The target is stringent starvation protein B from Alphaproteobacteria.

Target sequence: MSDDLPDSLIPYDEIVQEALRAVVGRVLDEVQQTGGLPGTHHFYITFKTQAPDVDIPKHLVERFPDEMTIVLQNKFWDLKVSDQHFEVSLTFNQVAAHLVIPFSAITAFVDPAVNFALQFQVQSDEIPEPHDEAENDGPQVTNEDGSNVVTVDFGKKK

Starting design, a 94-residue minibinder: GKSSIKKELEKLYDKLKNGEKVSDSEIFKVAEALDEEDSDGNSYYDKFMDKLFEAVNEAQKEMKGGDKETQARAINIMQLKLIDFLMEILNNLQ

Predicted starting complex, target first:
């Protein structure tokens, strides 16, 4: 039974996810410092609404009890990036909302203008077979239009 | 003009119906070209962004746990909903 390796005592999958979540923080910090997104860039950011330290209006948690996706393009303000989270204000149905989103709560970050994507799993089961079919363990990289696209898919918790 | 916007929307719609890929940037260009106000002063672009918010969240539910084909279909459906909404906006401006 060569496919039943013991679980690692080093949490490599968690370490890789934390490093790749830092990429989101670096991108958003650049946006904060320049005051906006350049060109046609826009971000889809998906997060677990009830993850620890998420602070968003109750009506959004009621509407999206599991995950919520926000779109950052041109109508946002008060973007502040820290080591553990970012904050941003948006309007939803013309009502202002201020969001505090820890990077650990993020499940996806997508910039479709350049086909860049990161996907994370917050609650996952192990998937022991994917490394036999994939060239590399860990995050998948997909290139559709010659852009650097990284997809993180650890569909199971380790 | 609005007739060229209509032609662009019909082109994007036909692409999606034929299984061809359409970029979000192409759809956003049309939304920006329809950046006008209704008779009450409400921005059509803001209405599009609200529709986008709804459509993206629906698509994320469909893509969860799905393979690449399921994800591509969810994106296609999302983009069709956005194009249909832009057609409604265009018809309201006429």
């Amino acid at each position: 039974m060569s496919d039943d390796l013991p679980d690692s005592l080093i949490p490599y999958d968690e370490i890789v996810q934390e490093a790749l979540r830092a990429v989101v923080g670096r991108v958003l910090d650049e946006v904060q410092q320049t005051g906006g997104l350049p060109g046609t860039h826009h971000f889809y950011i998906t997060f677990k609404t009830q993850a620890p330290d998420v602070d968003i209006p109750k009506h959004l948690v009621e509407r999206f009890p599991d995950e919520m996706t926000i779109v950052l393009q041109n109508k946002f303000w008060d973007l502040k990036v820290s080591d553990q989270h970012f904050e941003v204000s948006l309007t939803f149905n013309q009502v202002a909302a201020h969001l505090v989103i820890p990077f650990s709560a993020i499940t996806a970050f997508v910039d479709p203008a350049v086909n860049f994507a990161l996907q994370f799993q917050v609650q996952s089961d192990e998937i022991p077979e994917p490394h036999d079919e994939a060239e590399n363990d860990g995050p998948q990289v997909t290139n559709e239009d010659g852009s650097n696209v990284v997809t993180v898919d650890f569909g199971k918790k380790k | 003009g609005k007739s060229s916007i209509k032609k662009e929307l019909e082109k994007l719609y036909d692409k999606l119906k034929n299984g061809e890929k359409v970029s979000d940037s192409e759809i956003f260009k049309v939304a920006e070209a329809l950046d006008e106000e209704d008779s009450d002063g409400n921005s059509y672009y803001d209405k599009f962004m609200d529709k986008l918010f709804e459509a993206v969240n629906e698509a994320q539910k469909e893509m969860k746990g799905g393979d690449k084909e399921t994800q591509a279909r969810a994106i296609n459906i999302m983009q069709l909903k956005l194009i249909d909404f832009l057609m409604e906006i265009l018809n309201n401006l006429q």

Every structure and binding effect described here is a computed prediction, not a measurement.

The first variant puts glycine in place of the binder's Leu52 and tyrosine in place of Phe53. In helix 3, Leu52 rests against the target's Val71, and Phe53 against its Phe64, Met68 and Phe92. Predicted affinity falls relative to the starting design, which is kept. The binder shifts: Gly52 makes no lasting contact, and Tyr53 hydrogen-bonds to the backbone of target Val71 but leaves Phe64 and Met68. The hydroxyl may suit that greasy patch poorly, or glycine may loosen the helix.

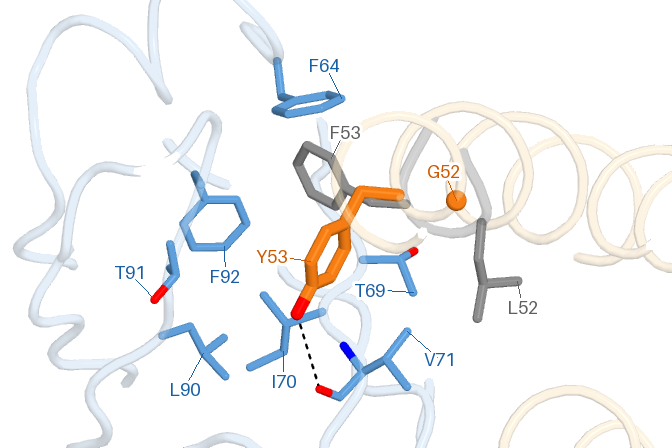
Tyrosine in place of Phe53 and glycine in place of Leu52, near target Phe64, Val71 and Phe92, with old side chains gray, new ones orange and target residues blue. Each close-up shows one of several predicted models, with close polar atoms joined by dashes; the text goes by what most predictions agree on, which may be fewer bonds.

Next come glutamine in place of Glu32, in helix 2, and arginine in place of Gln60, in helix 3. Glu32 grazes the target's Gln73, and Gln60 its Thr46 and Thr69. By the model's reckoning this is a stronger binder, and it becomes the best design so far. Gln32 now also brushes target Gly39 and Thr40, while Arg60 reaches Ala108 and Gln119. Such light contacts explain little, though the added positive charge may suit this acidic target.

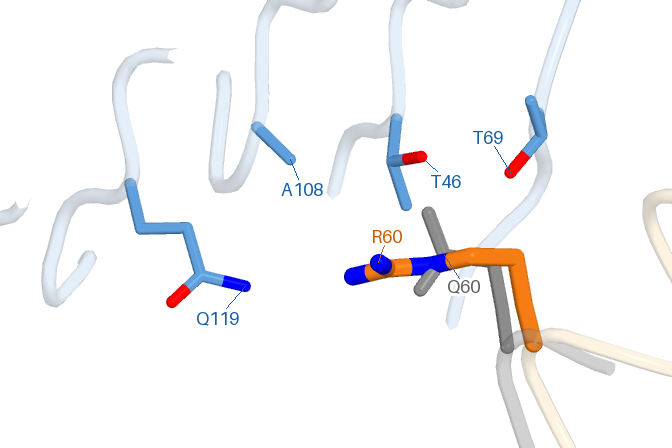
Arginine in place of Gln60, with target Thr46, Thr69, Ala108 and Gln119.

Valine then goes in place of the new Gln32, and aspartate in place of Asn57. Gln32 has only those light contacts, whereas Asn57 lies against the target's Phe64 and Thr69 and hydrogen-bonds to the Thr69 backbone. The variant is expected to fall far short of the best design so far and is dropped. The model cannot place it reliably. Aspartate lacks asparagine's side-chain hydrogen-bond donor and brings charge to a partly buried spot, but valine, a poor helix former, could also be responsible.

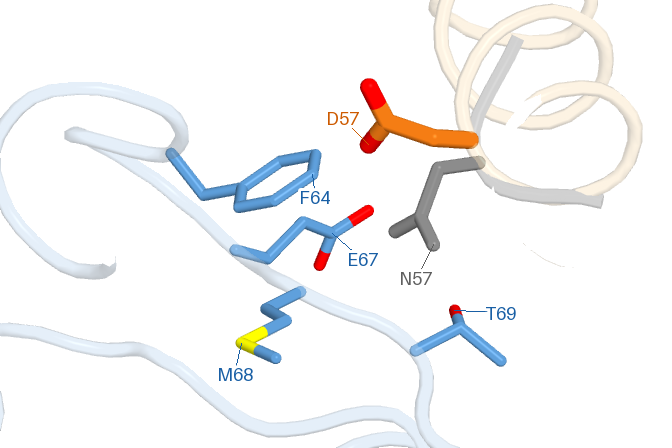
Aspartate in place of Asn57, overlaid on the earlier pose, with target Phe64, Glu67, Met68 and Thr69.

Another variant has methionine in place of Tyr45 and serine in place of Asp46, both in helix 3. Tyr45 hydrogen-bonds to the target's Gln73, and Asp46 forms a salt bridge with its Lys75. Computed affinity drops sharply, so neither swap is kept. No dependable binding position emerges, plausibly because two neighboring polar anchors go at once.

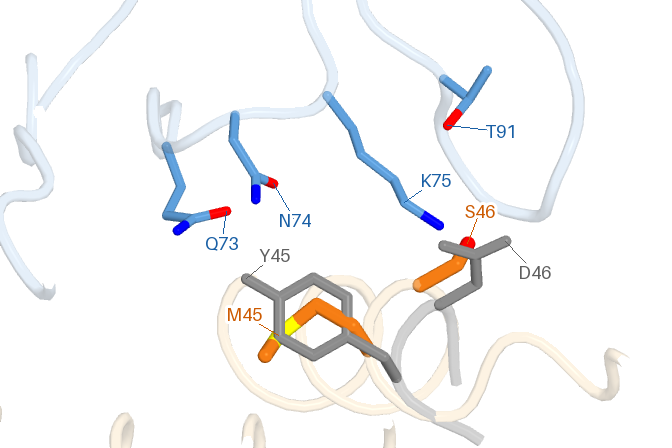
Methionine in place of Tyr45 and serine in place of Asp46, overlaid on the earlier pose, near target Gln73, Asn74 and Lys75.

Phenylalanine in place of Tyr45 is paired with glutamine in place of Glu54. The tyrosine bonds to target Gln73, and the glutamate, further along helix 3, pairs with target Arg63. The model rates this a much weaker binder, and it is set aside. Its placement is uncertain. The swaps nearly preserve shape while removing a hydroxyl and a charge, which suggests that at least one of those groups matters.

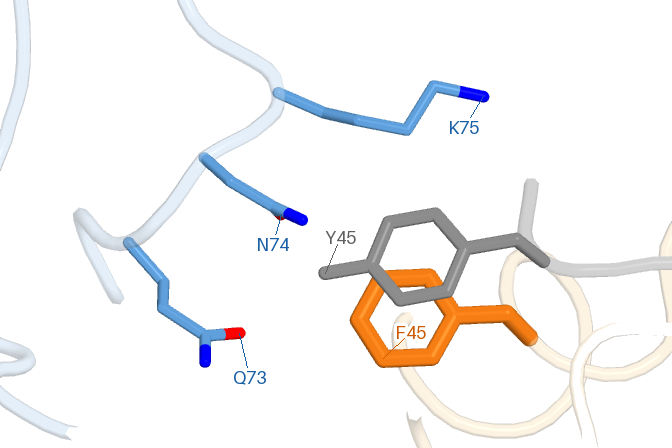
Phenylalanine in place of Tyr45, with target Gln73, Asn74 and Lys75.

The next variant carries serine in place of Phe28 and phenylalanine in place of Met49. From helix 2, Phe28 leans on the target's His42 and Gln73; from helix 3, Met49 covers its Val71. Binding is expected to fall well below the best design so far, which stands. The model settles on no convincing complex. Serine may leave a hollow, and a rigid ring may not fit where flexible methionine does.

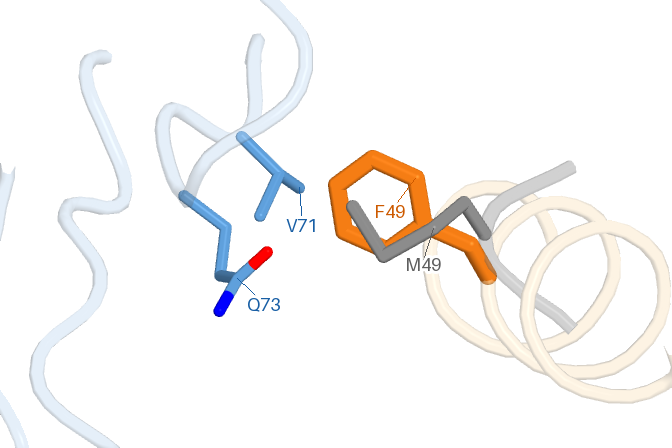
Phenylalanine in place of Met49, overlaid on the earlier pose, with target Val71 and Gln73.

Glutamate in place of Asp46 comes with glycine in place of Asn57, altering the residues that meet target Lys75 and target Phe64 and Thr69, respectively. Predicted affinity is greatly reduced, and both swaps are discarded. Again there is no trustworthy pose. Glutamate keeps the charge but changes its reach, while glycine gives up the side-chain bond to Thr69 and favors helices poorly; either could account for the loss.

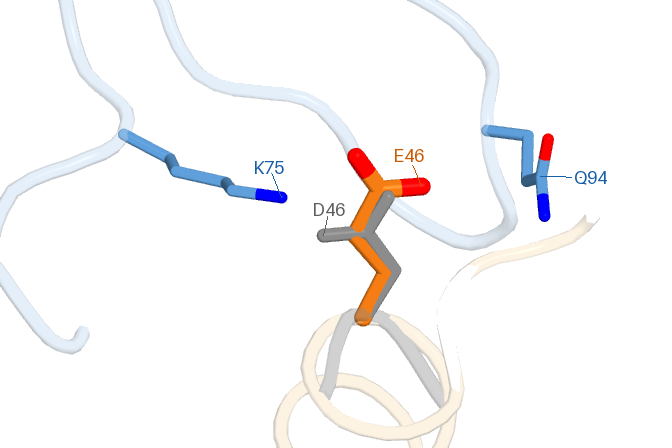
Glutamate in place of Asp46, overlaid on the earlier pose, with target Lys75 and Gln94.

Asparagine goes in place of Ser23, in the loop before helix 2, and phenylalanine in place of Met78, in helix 4. Neither old residue touches the target consistently. The modelled binder is stronger and becomes the best design so far. Asn23 hydrogen-bonds to the target's Asn115 and the backbone of its Pro112, and Phe78 skims its Tyr44. The longer amide probably reaches partners that serine cannot, though the ring may share the credit.

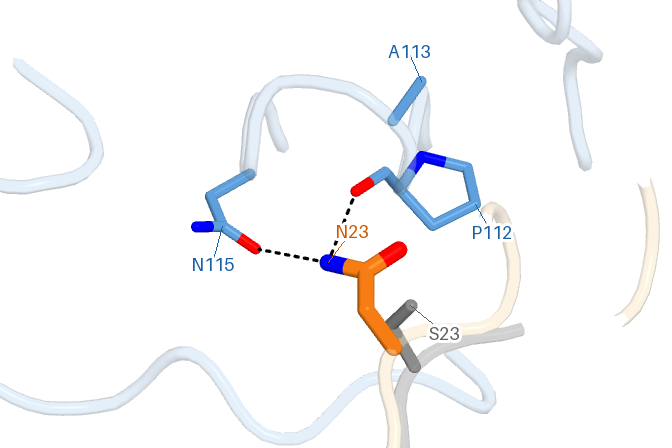
Asparagine in place of Ser23, with target Pro112, Ala113 and Asn115.

On that design, arginine goes in place of Lys29 and alanine in place of Leu52. Lys29 grazes the target's Thr40, and Leu52 by now contacts both its Tyr44 and Val71. This variant is expected to surpass the best design so far, and replaces it. Arg29 settles against Thr40, and Ala52 only brushes Val71. Meanwhile the binder's Phe28 gains contact with target Tyr44 and Val71, and its backbone hydrogen-bonds to Gln73. Alanine may make room for that ring while supporting the helix better than the glycine tried earlier.

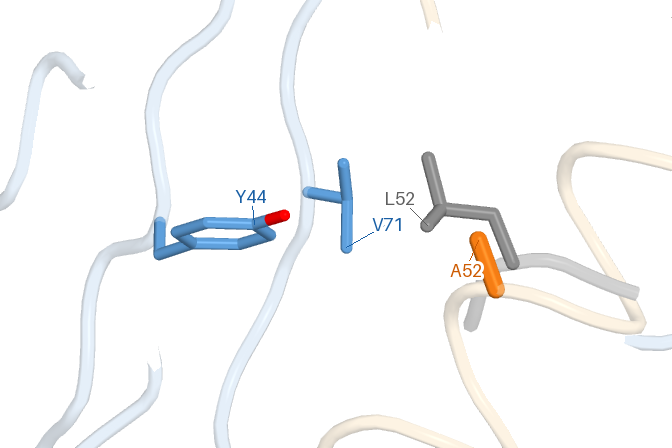
Alanine in place of Leu52, with target Tyr44 and Val71.

Two swaps in helix 4 follow: glutamate in place of Thr70 and leucine in place of Ile89, neither of which has a stable target contact. Computed affinity roughly matches the best design so far, which is retained. The new side chains also stay off the target, probably explaining the indifference, although the backbone bond from binder Phe28 to target Gln73 disappears.

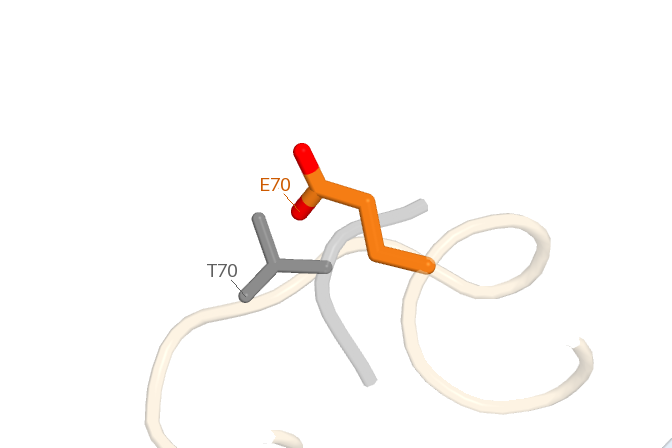
Glutamate in place of Thr70, with no target residue close enough to draw.

Alanine in place of Ser25 is combined with aspartate in place of Asn42. Ser25, in helix 2, sits against the target's Ala113, and Asn42, in a loop, skims its Gln94. The model finds this about as good a binder, and the swaps are not adopted. Both contacts persist, suggesting that position 25 can do without its hydroxyl.

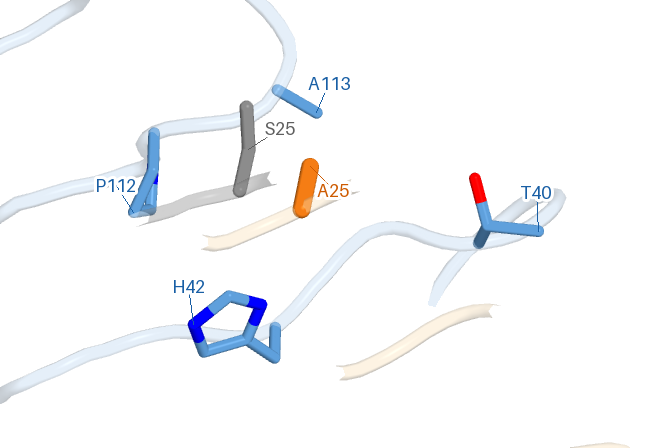
Alanine in place of Ser25, with target Thr40, His42, Pro112 and Ala113.

Tyrosine is then tried in place of Asn42, with serine in place of Lys68 in helix 4. The old residues lightly touch the target's Gln94 and Glu133, respectively. The variant is expected to roughly equal the best design so far, which stays. The pose moves, Tyr42 lies more fully against Gln94, and Ser68 loses touch with the target. These contacts may be too peripheral to matter, or their effects may cancel.

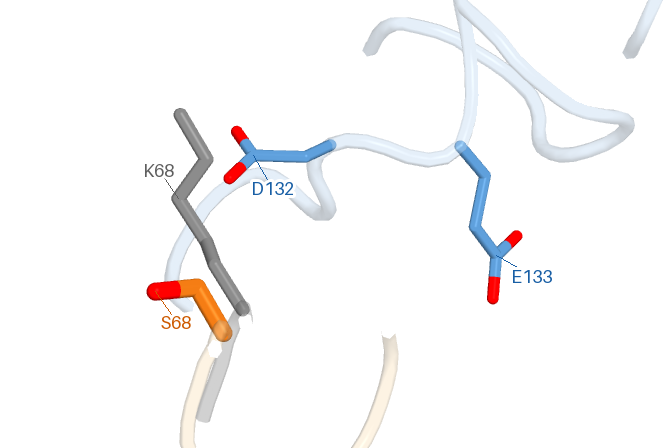
Serine in place of Lys68, with target Asp132 and Glu133.

Arginine in place of Asp46 accompanies histidine in place of Met63, at the far end of helix 3. Asp46 pairs with the target's Lys75, while Met63 grazes its Asn136, Gly138 and Pro139. Predicted affinity falls steeply, and the variant is rejected. It cannot be positioned with any certainty. Repulsion between Arg46 and Lys75 is a likely cause, though histidine may contribute.

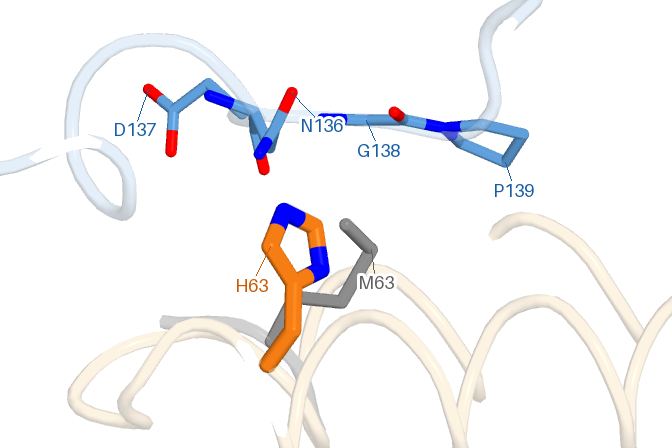
Histidine in place of Met63, overlaid on the earlier pose, with target Asn136, Asp137, Gly138 and Pro139.

Leucine goes in place of Glu54, the partner of target Arg63, and isoleucine in place of Asp67, a loop residue without steady target contact. The modelled binder is about as good as the best design so far, so nothing is carried forward. Leu54 only brushes Arg63, and Ile67 stays clear. The binder's Arg60 trades a salt bridge with target Glu67 for a hydrogen bond to Thr46, and its Asn23 loses the bond to target Asn115. The Arg63 bridge thus appears dispensable, which points toward Tyr45's hydroxyl as the costly loss in the earlier variant with Phe45 and Gln54.

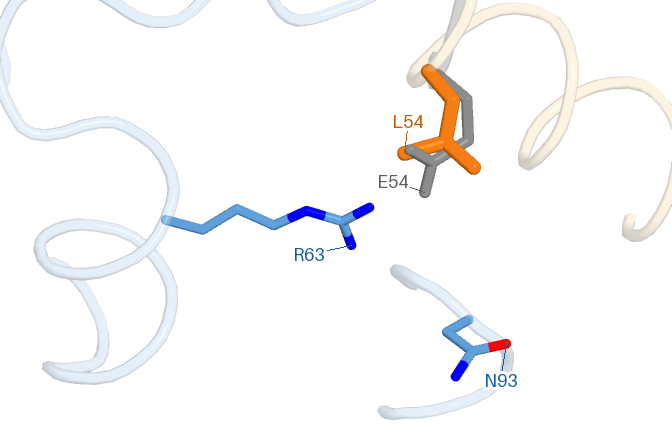
Leucine in place of Glu54, with target Arg63 and Asn93.

Leucine in place of Phe28 is paired with asparagine in place of Lys68. Phe28 now spans the target's His42, Tyr44, Val71 and Gln73, and Lys68 grazes its Glu133. Binding is expected to fall short of the best design so far, and the variant is dropped. Leu28 keeps His42 and Gln73 but misses Tyr44 and Val71, and Asn68 makes no lasting contact. The binder shifts, losing its Asn23 bond to Asn115, its Tyr45 packing against Gln73 and its Arg60 bridge to Glu67. Since an earlier variant tolerates serine at 68, the missing ring is the likelier cause.

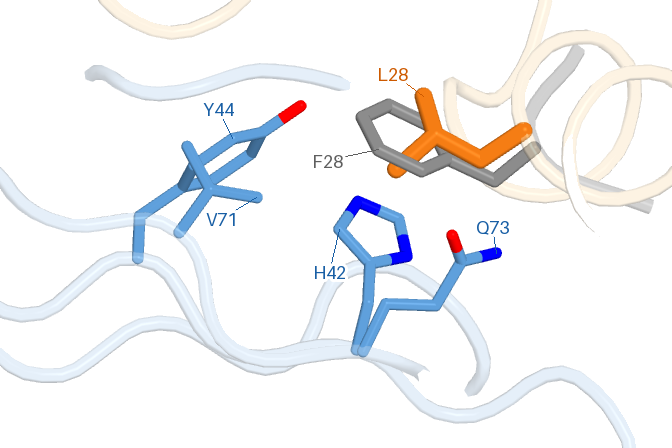
Leucine in place of Phe28, with target His42, Tyr44, Val71 and Gln73.

The best design overall carries Asn23, Arg29, Gln32, Ala52, Arg60 and Phe78. It is predicted to bind far better than the starting design, with a confidently modelled interface.

Final sequence: GKSSIKKELEKLYDKLKNGEKVNDSEIFRVAQALDEEDSDGNSYYDKFMDKAFEAVNEARKEMKGGDKETQARAINIFQLKLIDFLMEILNNLQ

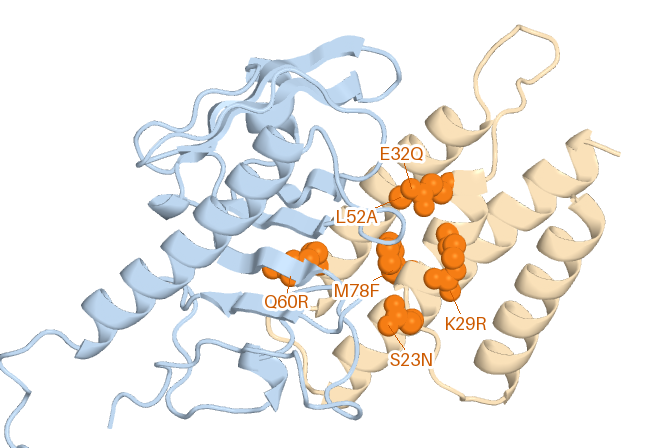
The final complex, with the target pale blue, the binder pale orange and side chains that differ from the start as orange spheres.

The predictions favor a hydrophobic center on the target's Tyr44, Val71, Phe64, Met68 and Phe92. The binder covers it with phenylalanines at 28 and 53, methionine at 49, Val56 and Phe78, leaving a small alanine at 52.

Around that center they favor precisely placed polar groups: binder Tyr45 bonded to target Gln73, Asp46 paired with Lys75, and Asn57 bonded to the Thr69 backbone. Every variant altering one of these three fares far worse in the model, although each also carries a second swap. Further out, the favored design uses amides at 23 and 32 to bond to the target's loops, Arg29 against its Thr40, and Arg60 paired with its Glu67. Binder Asp24 bonds to target Tyr44 but, like Val56, is never varied.

Binder positions 25, 42, 54, 67, 68, 70 and 89 look more forgiving. The predictions argue against shrinking Phe28, adding a rigid ring at 49, putting glycine in helix 3, dropping Tyr45's hydroxyl, or facing the target's Lys75 with a positive charge.